Designing a Minibinder Against the Ribonuclease VapC

The starting design is a 73-residue minibinder with two helices, set against the bacterial ribonuclease VapC.

Target sequence: MSTGYMLDTSICIEILRGRSAALNARLRSEHEPLHVSTVVVMELAVGPSKLADSRRAERLESFLARLDILAFDEDAARHTAAIRADLERRGRPIGPYDYQIAGHARSRGLTVVTRNTGEFERVAGLRVEDWSDVGKGVHE

Starting design: DEEASDDRDELYEELEELEAEIARVAEAIAAIIRRNKADEDDDDARELSRMVRRLDWLLFLAKVLEDDIADEA

Predicted starting complex, target first:
Amino acid sequence: MSTGYMLDTSICIEILRGRSAALNARLRSEHEPLHVSTVVVMELAVGPSKLADSRRAERLESFLARLDILAFDEDAARHTAAIRADLERRGRPIGPYDYQIAGHARSRGLTVVTRNTGEFERVAGLRVEDWSDVGKGVHE
Amino acid sequence: DEEASDDRDELYEELEELEAEIARVAEAIAAIIRRNKADEDDDDARELSRMVRRLDWLLFLAKVLEDDIADEA
């Protein structure tokens, strides 16, 4: 099986805006399923719910229909707790939803795609990429 | 508005590139389907799934671009 990717909220927002040439090019070349946690679905849905913008809601639904949406489960929660305990002990906290996204991706062996690489790279045992980085999108 | 017109020219060029790629991917899908009509090869099924996913992303990106072109008017 090929290594898979989980998109965080920051990357999803950039895809929905449609203005990053590097990100669009990377999506055009993607052959494997892309994943999102139900945590990310929740975060993305807040804006359309507040603004009553039917075009943005339709774009969001179209985008989500192209993804494998993964329910945040017990294994994800156990990984999240371990990550949070480690990073808090080290005085290097990240955002509360970022803990959940990292824990979910790690529990599934997925690489996180994010614009916030500095935060996610603090997480032990997690691969991280930023597809919006022009000319360095595969800088592994 | 001259800047809006120049921006639309760039969007149209990008859309033409997407449409060319869509046509290539659609032809690849059709070829797989013709090959696989009486023979359910697992490798062909996986390749088909990947190509359909690629097409699906191209269509999403084209729609976003079309919306941007309409908004620039």
């Amino acid at each position: 099986m090929s290594t898979g990717y989980m998109l965080d909220t920051s990357i999803c927002i950039e895809i929905l805006r449609g203005r990053s040439a590097a990100l669009n090019a990377r999506l055009r070349s993607e052959h494997e399923p892309l994943h999102v946690s139900t945590v990310v679905v929740m975060e993305l849905a807040v804006g359309p719910s507040k603004l009553a913008d039917s075009r943005r809601a339709e774009r969001l639904e179209s985008f989500l229909a192209r993804l494998d949406i993964l329910a945040f489960d017990e294994d994800a929660a156990r990984h999240t707790a371990a990550i949070r305990a480690d990073l808090e002990r080290r005085g290097r906290p990240i955002g509360p939803y970022d803990y959940q996204i990292a824990g979910h991706a790690r529990s599934r062996g997925l690489t996180v795609v994010t614009r916030n690489t500095g935060e996610f790279e603090r997480v032990a045992g997690l691969r991280v990429e930023d597809w919006s980085d022009v000319g360095k999108g595969v800088h592994e | 508005d001259e800047e809006a017109s120049d921006d639309r020219d760039e969007l149209y060029e990008e859309l033409e590139e997407l449409e060319a790629e869509i046509a290539r991917v659609a032809e690849a899908i059709a070829a797989i389907i013709r090959r696989n009509k009486a023979d359910e090869d697992d490798d062909d099924a996986r390749e088909l799934s990947r190509m359909v996913r690629r097409l699906d992303w191209l269509l999403f990106l084209a729609k976003v671009l079309e919306d941007d072109i309409a908004d620039e008017a």

The binder's second helix makes most of the contact. Its Trp57 lies against the target's Leu27, Leu34, Phe63, Arg66 and Leu67, and its Phe60 against Ile15, Arg59, Ser62, Phe63 and Arg66. Binder Leu18, Leu58 and Leu61 gather around the target's Arg28, while Asp56, Asp67 and Asp71 pair with other target arginines. All structures and binding effects here are model predictions, so experiments might show something different.

1. Q: What do Arg53Leu, Arg54Tyr and Phe60Gln do to the starting design? A: Predicted affinity is far lower. Previously, the two arginines hydrogen-bond to the backbone of the target's His31 and Arg28, and Phe60 covers a partly hydrophobic patch. The variant has no reliable placement on the target. Any of the mutations could be responsible, and none is kept.

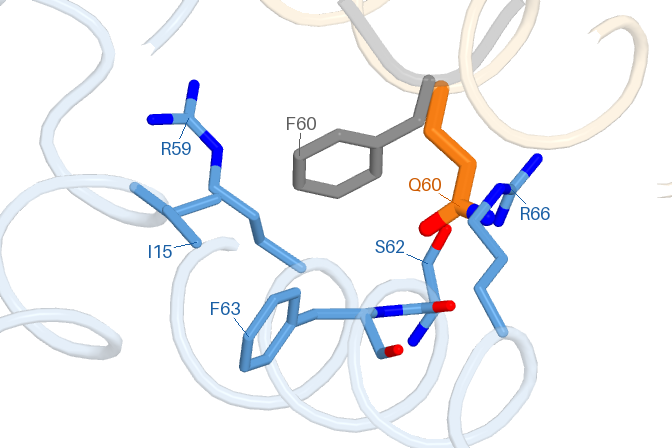
Phe60Gln, overlaid on the earlier design's pose near Ile15, Arg59, Ser62, Phe63 and Arg66, with the old side chain gray, the new one orange and target residues blue. The close-ups each come from a single predicted structure, whose polar contacts are dashed; a bond that most other predictions lack is treated as absent in the text.

2. Q: How does Phe60His fare alone? A: The modelled interaction gets much weaker, and again the binding position is uncertain. Histidine keeps a flat ring but is smaller and more polar than phenylalanine, which probably suits the target's Ile15 and Phe63 poorly. Phe60 stays.

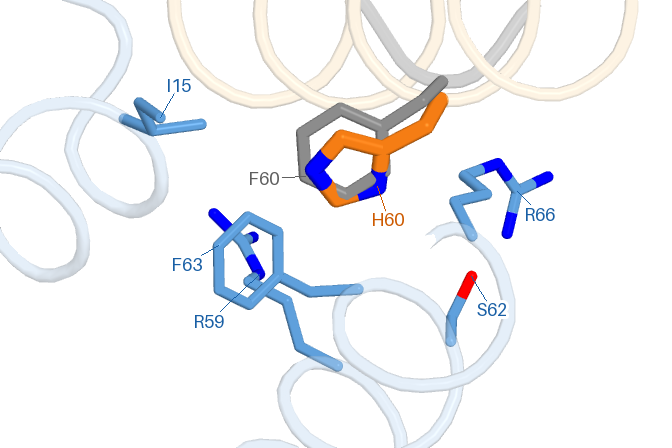
Phe60His with target Ile15, Arg59, Ser62, Phe63 and Arg66.

3. Q: What follows from Leu18Val, Arg53Tyr and Arg54Lys? A: The design ranks about the same, so the mutations are set aside. Val18 still touches the target's Arg28. Both backbone hydrogen bonds from the arginines vanish, leaving Tyr53 on target Pro33 and Lys54 just grazing Arg28. The binder's Trp57 trades some packing for a hydrogen bond to the backbone of target Leu27, which may compensate.

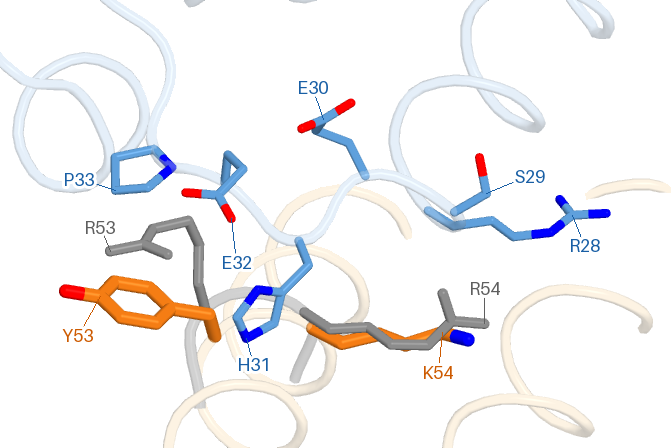
Arg53Tyr and Arg54Lys along the target stretch from Arg28 to Pro33.

4. Q: What happens with Asp7Ala and Asp68Asn? A: The binder is predicted to bind more tightly, making this the best design so far. Position 7 has no lasting target contact either way. Asp68 only brushes the target's Arg59, whereas Asn68 rests on Arg19 and hydrogen-bonds to the backbone of Arg17, plausibly because an amide can donate a hydrogen where a carboxylate cannot. The binder's Glu14, Glu17 and Glu72 also gain polar contacts. Neither mutation is tested alone, so they share the credit.

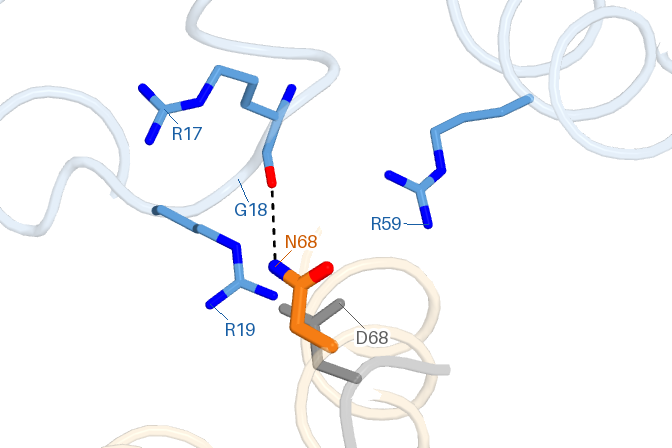
Asp68Asn beside target Arg17, Gly18, Arg19 and Arg59.

5. Q: How does the design respond to Arg50Trp and Phe60Val? A: It ranks far lower, with no trustworthy pose, and both are dropped. Arg50 had hydrogen-bonded to the target's His31. Valine is hydrophobic but probably too short to span the patch under Phe60, though Trp50 may also contribute.

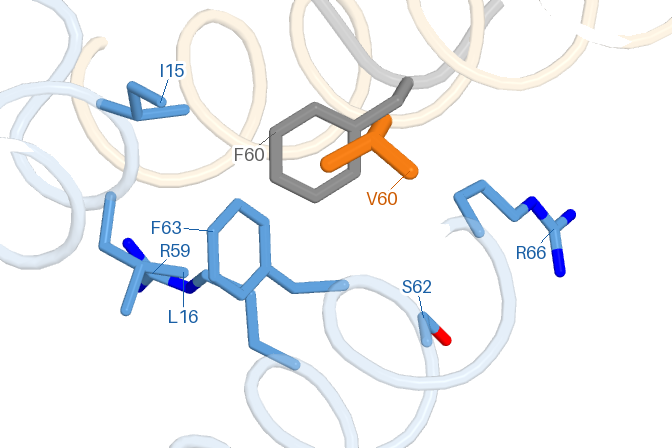
Phe60Val with target Ile15, Leu16, Arg59, Ser62, Phe63 and Arg66.

6. Q: What is the effect of Asp56Gly? A: Predicted affinity is higher, and the mutation joins the best design so far. Asp56 makes a salt bridge and a backbone hydrogen bond with the target's Arg66, which glycine hardly touches. The lost contacts don't explain the gain. The binder's Trp57 regains contact with target Leu27, so perhaps the extra room lets it settle better.

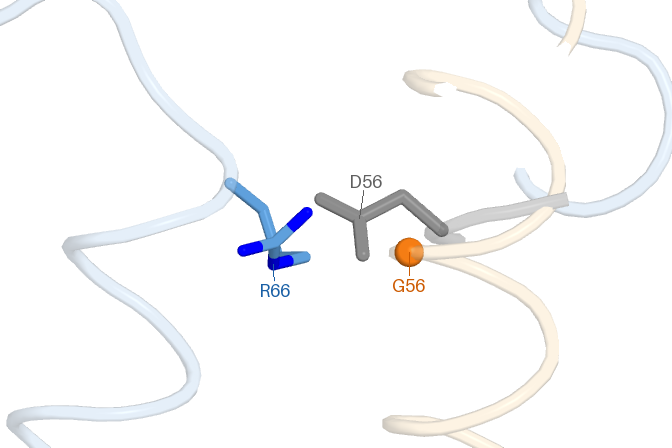
Asp56Gly next to target Arg66.

7. Q: Where do Leu18Thr and Arg53Tyr take the design? A: Predicted affinity is essentially unchanged, and neither is carried forward. Thr18 replaces packing against the target's Arg28 with a hydrogen bond. Tyr53 stays on the target's His31–Pro33 loop, exchanging the backbone hydrogen bond at His31 for bonds at Glu32 and Leu34. These may be roughly even trades.

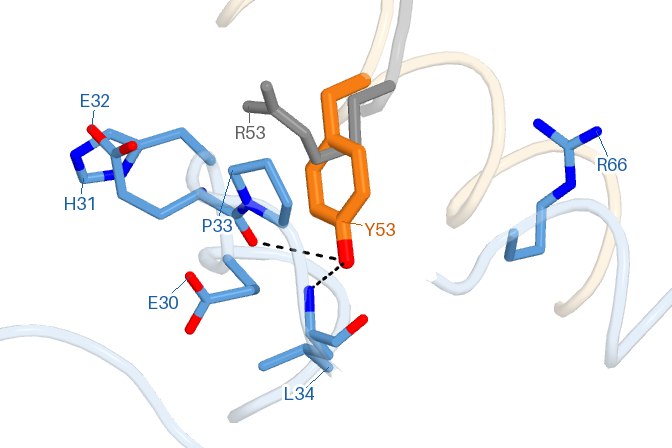
Arg53Tyr with target Glu30 through Leu34, and Arg66.

8. Q: What about Leu18Thr with Arg54Lys and Leu58Gln? A: The modelled interaction gets weaker, so all are discarded. Thr18 and Gln58 each hydrogen-bond to the target's Arg28, but Lys54 loses arginine's bond to that residue's backbone and lies against Ser29 and His31. The new bonds may not make up for that loss and for giving up leucine's hydrophobic surface.

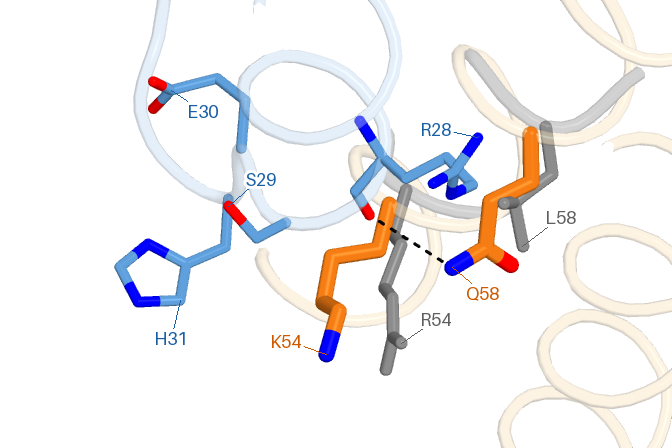
Arg54Lys and Leu58Gln near target Arg28, Ser29, Glu30 and His31.

9. Q: What comes of Leu18Thr, Ala31Arg and Phe60Trp? A: The variant ranks higher and becomes the best design so far. Thr18 again hydrogen-bonds to the target's Arg28, while binder position 31 stays clear of the target. Compared with phenylalanine, Trp60 keeps target Ile15, Ser62 and Phe63, leaves Arg66, reaches Leu16 and Arg59, and hydrogen-bonds to Ser62. A broad ring with a hydrogen-bond donor seems well matched to this patch, though the trial cannot credit it alone.

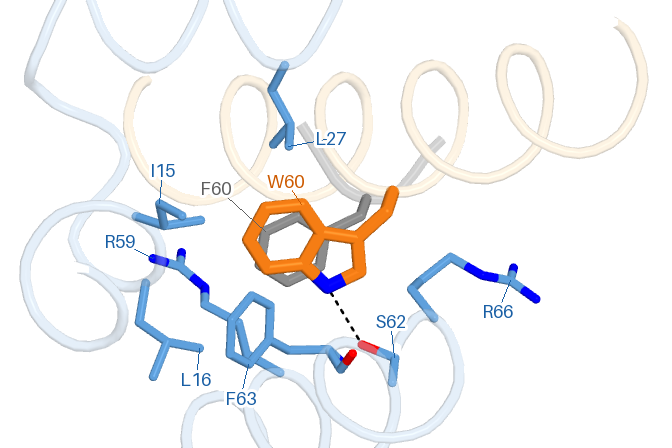
Phe60Trp among target Ile15, Leu16, Leu27, Arg59, Ser62, Phe63 and Arg66.

10. Q: What does Leu65Ser do? A: The binder is predicted to bind much more weakly, so Leu65 remains. Leucine only skims the target's Gly18 and Asn24, and serine makes no steady contact, a difference too small to explain the result. Leucine may instead support the binder's own helix packing.

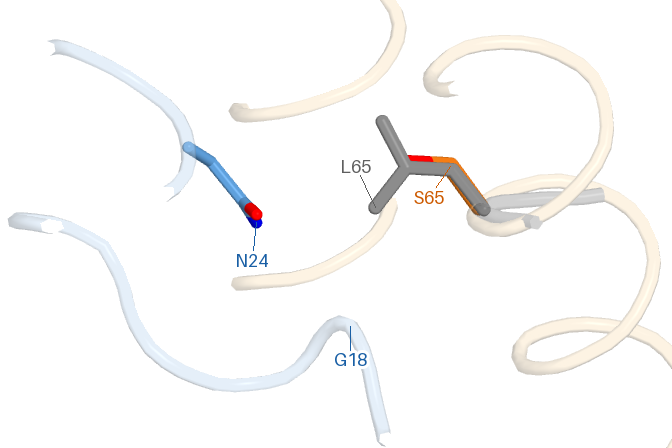
Leu65Ser near target Gly18 and Asn24.

11. Q: How do Leu58Gln, Leu61Val and Asp67Glu perform together? A: Predicted affinity is lower, and they are not kept. The longer Glu67 forms a salt bridge with the target's Arg59, which Asp67 now scarcely reaches. Gln58 and Val61 retain the leucines' partners, but the binder's Arg54 loses its backbone bond to target Arg28. Poorer packing around Arg28 may outweigh the added charge pair.

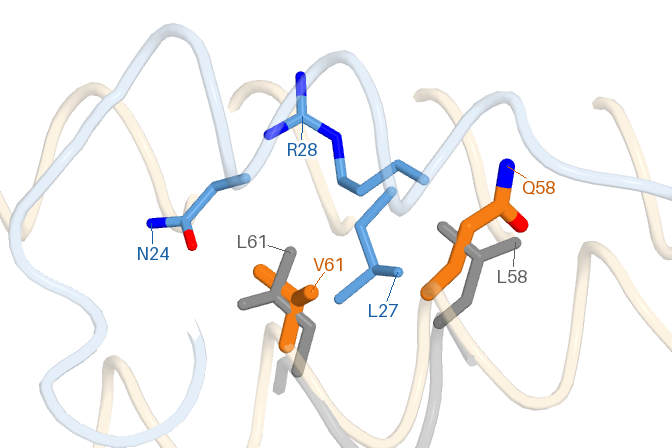
Leu61Val and Leu58Gln with target Asn24, Leu27 and Arg28.

12. Q: What results from Glu17Ala, Arg54Gln and Leu61Ala? A: The design ranks far lower and is rejected. Ala17 gives up a salt bridge to the target's Arg28, Gln54 loses the bond to its backbone, and Ala61 no longer reaches it or Asn24. The binder's Thr18 lets go of Arg28 too. Stripping so much from around one target residue is the likely cause.

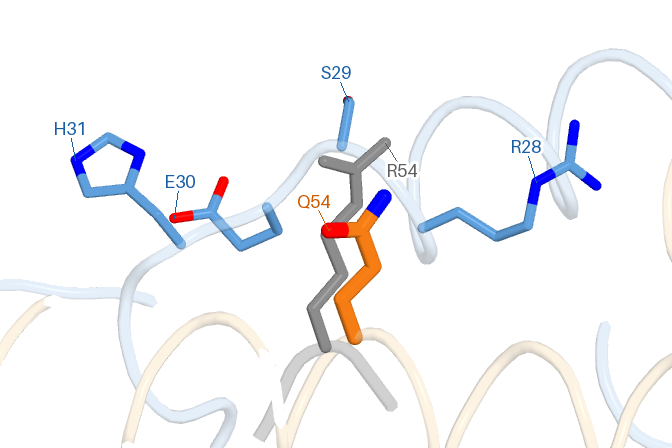
Arg54Gln beside target Arg28, Ser29, Glu30 and His31.

13. Q: What changes with Glu47Ala and Leu61Val? A: The modelled interaction weakens, so the best design so far stands. Position 47 has no regular target contact before or after. Val61 keeps the target's Asn24 and Arg28 and adds Leu27, so its contacts don't account for the drop. Valine is shorter and less favorable in helices than leucine, which could matter, but Ala47 cannot be ruled out.

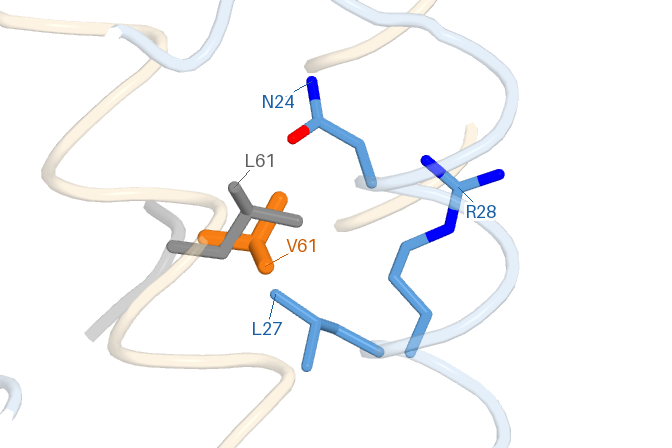
Leu61Val with target Asn24, Leu27 and Arg28.

14. Q: How do Arg53Tyr and Arg54Lys fare in the current design? A: This variant is predicted to bind more weakly and is left behind. Tyr53 swaps its backbone partner from the target's His31 to Leu34 and Arg66. Lys54 still touches His31 but loses the bond to Arg28, as does the binder's Glu17. The same pair made little difference alongside Leu18Val in trial 3, suggesting that its cost depends on the surrounding design.

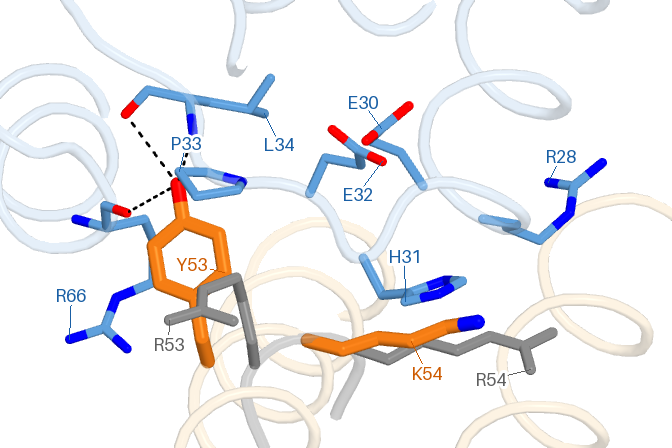
Arg53Tyr and Arg54Lys with target Arg28, Glu30 through Leu34, and Arg66.

15. Q: What do Glu14Pro, Trp57Glu and Leu65Trp bring? A: Predicted affinity is far lower, no dependable pose emerges, and none is retained. Glu14 had bonded to the target's Asn24 and Arg28, and proline also tends to disrupt helices. Glu57 puts a charge where tryptophan met target Leu27, Leu34, Phe63 and Leu67, while Trp65 adds bulk at the interface's edge. Each is a plausible cause.

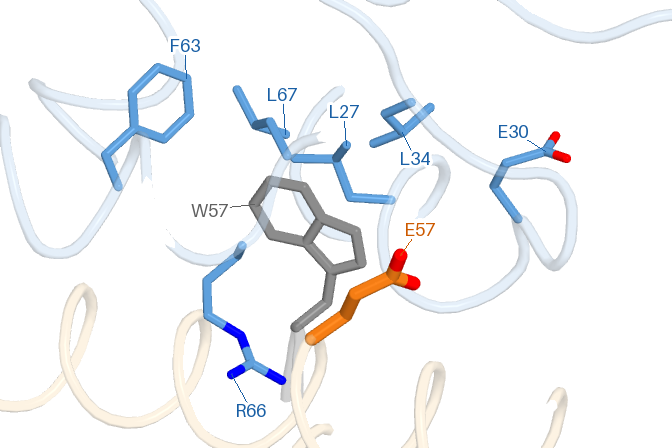
Trp57Glu with target Leu27, Glu30, Leu34, Phe63, Arg66 and Leu67.

16. Q: What is the outcome of Ala23Val with Arg53Tyr? A: The variant ranks lower, and neither mutation stays. Position 23 remains away from the target. Tyr53 keeps the loop packing and replaces the bond to target His31 with backbone bonds to Glu32, Leu34 and Arg66. The contacts give no clear reason for the decline, which could also come from valine within the binder.

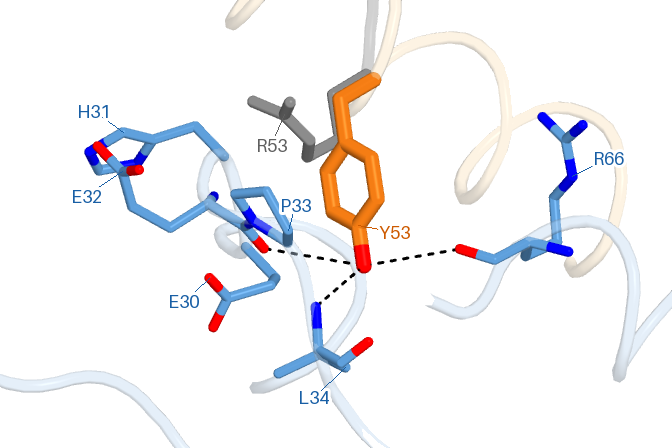
Arg53Tyr against target Glu30 through Leu34, and Arg66.

17. Q: How do Leu11Pro, Asp67Phe and Glu72Arg affect the design? A: The modelled interaction is weaker, so they are dropped. Phe67 gains packing against the target's Arg55 and Arg59, but Arg72 turns a salt bridge with target Arg19 into a meeting of positive charges. Pro11 loses leucine's faint contacts and may distort the first helix. Repulsion and distortion could both contribute.

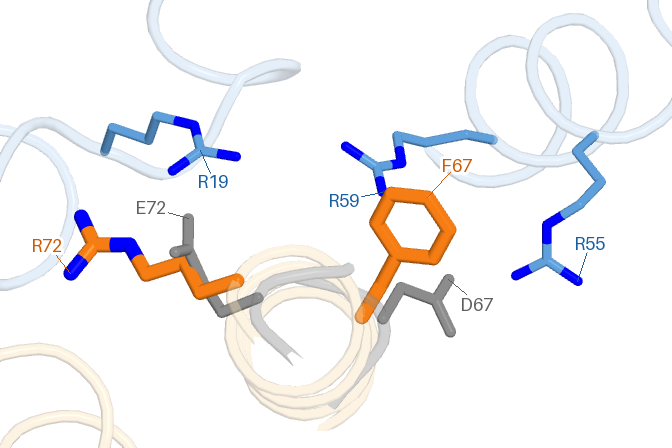
Asp67Phe and Glu72Arg with target Arg19, Arg55 and Arg59.

18. Q: What does Leu58Gln do by itself? A: Predicted affinity is much lower, and Leu58 is retained. Glutamine still lies against the target's Arg28 and even hydrogen-bonds to its backbone, so the contacts alone don't explain this. Together with trials 8 and 11, it suggests that this position prefers a hydrophobic side chain, perhaps because burying an amide costs more than the bond returns.

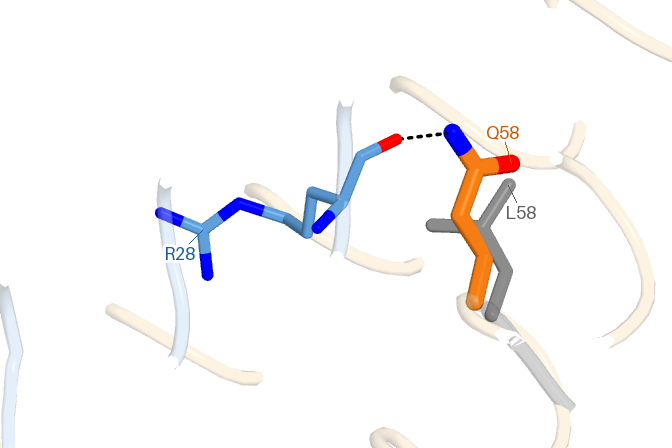
Leu58Gln beside target Arg28.

The best design overall comes from trial 9 and carries Asp7Ala, Leu18Thr, Ala31Arg, Asp56Gly, Phe60Trp and Asp68Asn. It ranks far higher than the start, and its interface is predicted with confidence.

Final design: DEEASDARDELYEELEETEAEIARVAEAIARIIRRNKADEDDDDARELSRMVRRLGWLLWLAKVLEDNIADEA

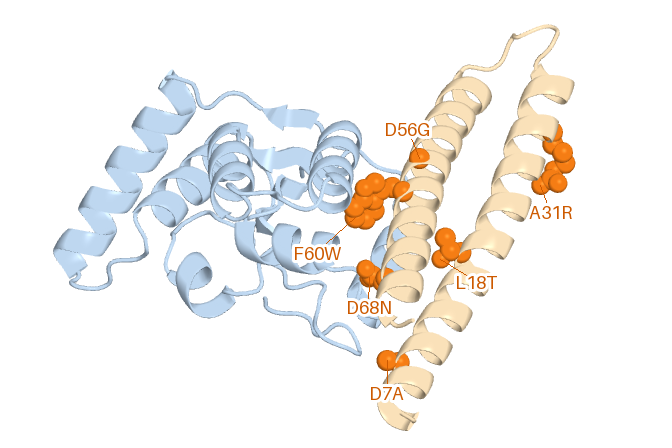
The whole final complex, with the target pale blue, the binder pale orange and side chains that differ from the start as orange spheres.

What does VapC want from a binder? The predictions favor large aromatic side chains at the center: Trp57 against the target's Leu27, Leu34, Phe63 and Leu67, and tryptophan or phenylalanine at position 60 over target Ile15 and Phe63. They also favor surrounding the target's Arg28, with binder Leu58 and Leu61 supplying hydrophobic packing, Glu14 and Glu17 opposite charge, and Thr18 and Arg54 hydrogen bonds.

Toward the edges, the best-ranked design keeps Arg53 on the target's His31 loop, Asn68 by the backbone of target Arg17, and acidic Asp71 and Glu72 facing target Arg55 and Arg19. Glycine is preferred to aspartate at position 56, and Leu65 is worth keeping despite its slight contact.

The predictions argue against smaller or more polar replacements at 60 and against glutamine at 58 or serine at 65. With less certainty, since these changes came in combinations, they also discourage shortening Leu61, replacing Arg54 or Trp57, putting proline in the first helix and pointing a positive charge at the target's Arg19.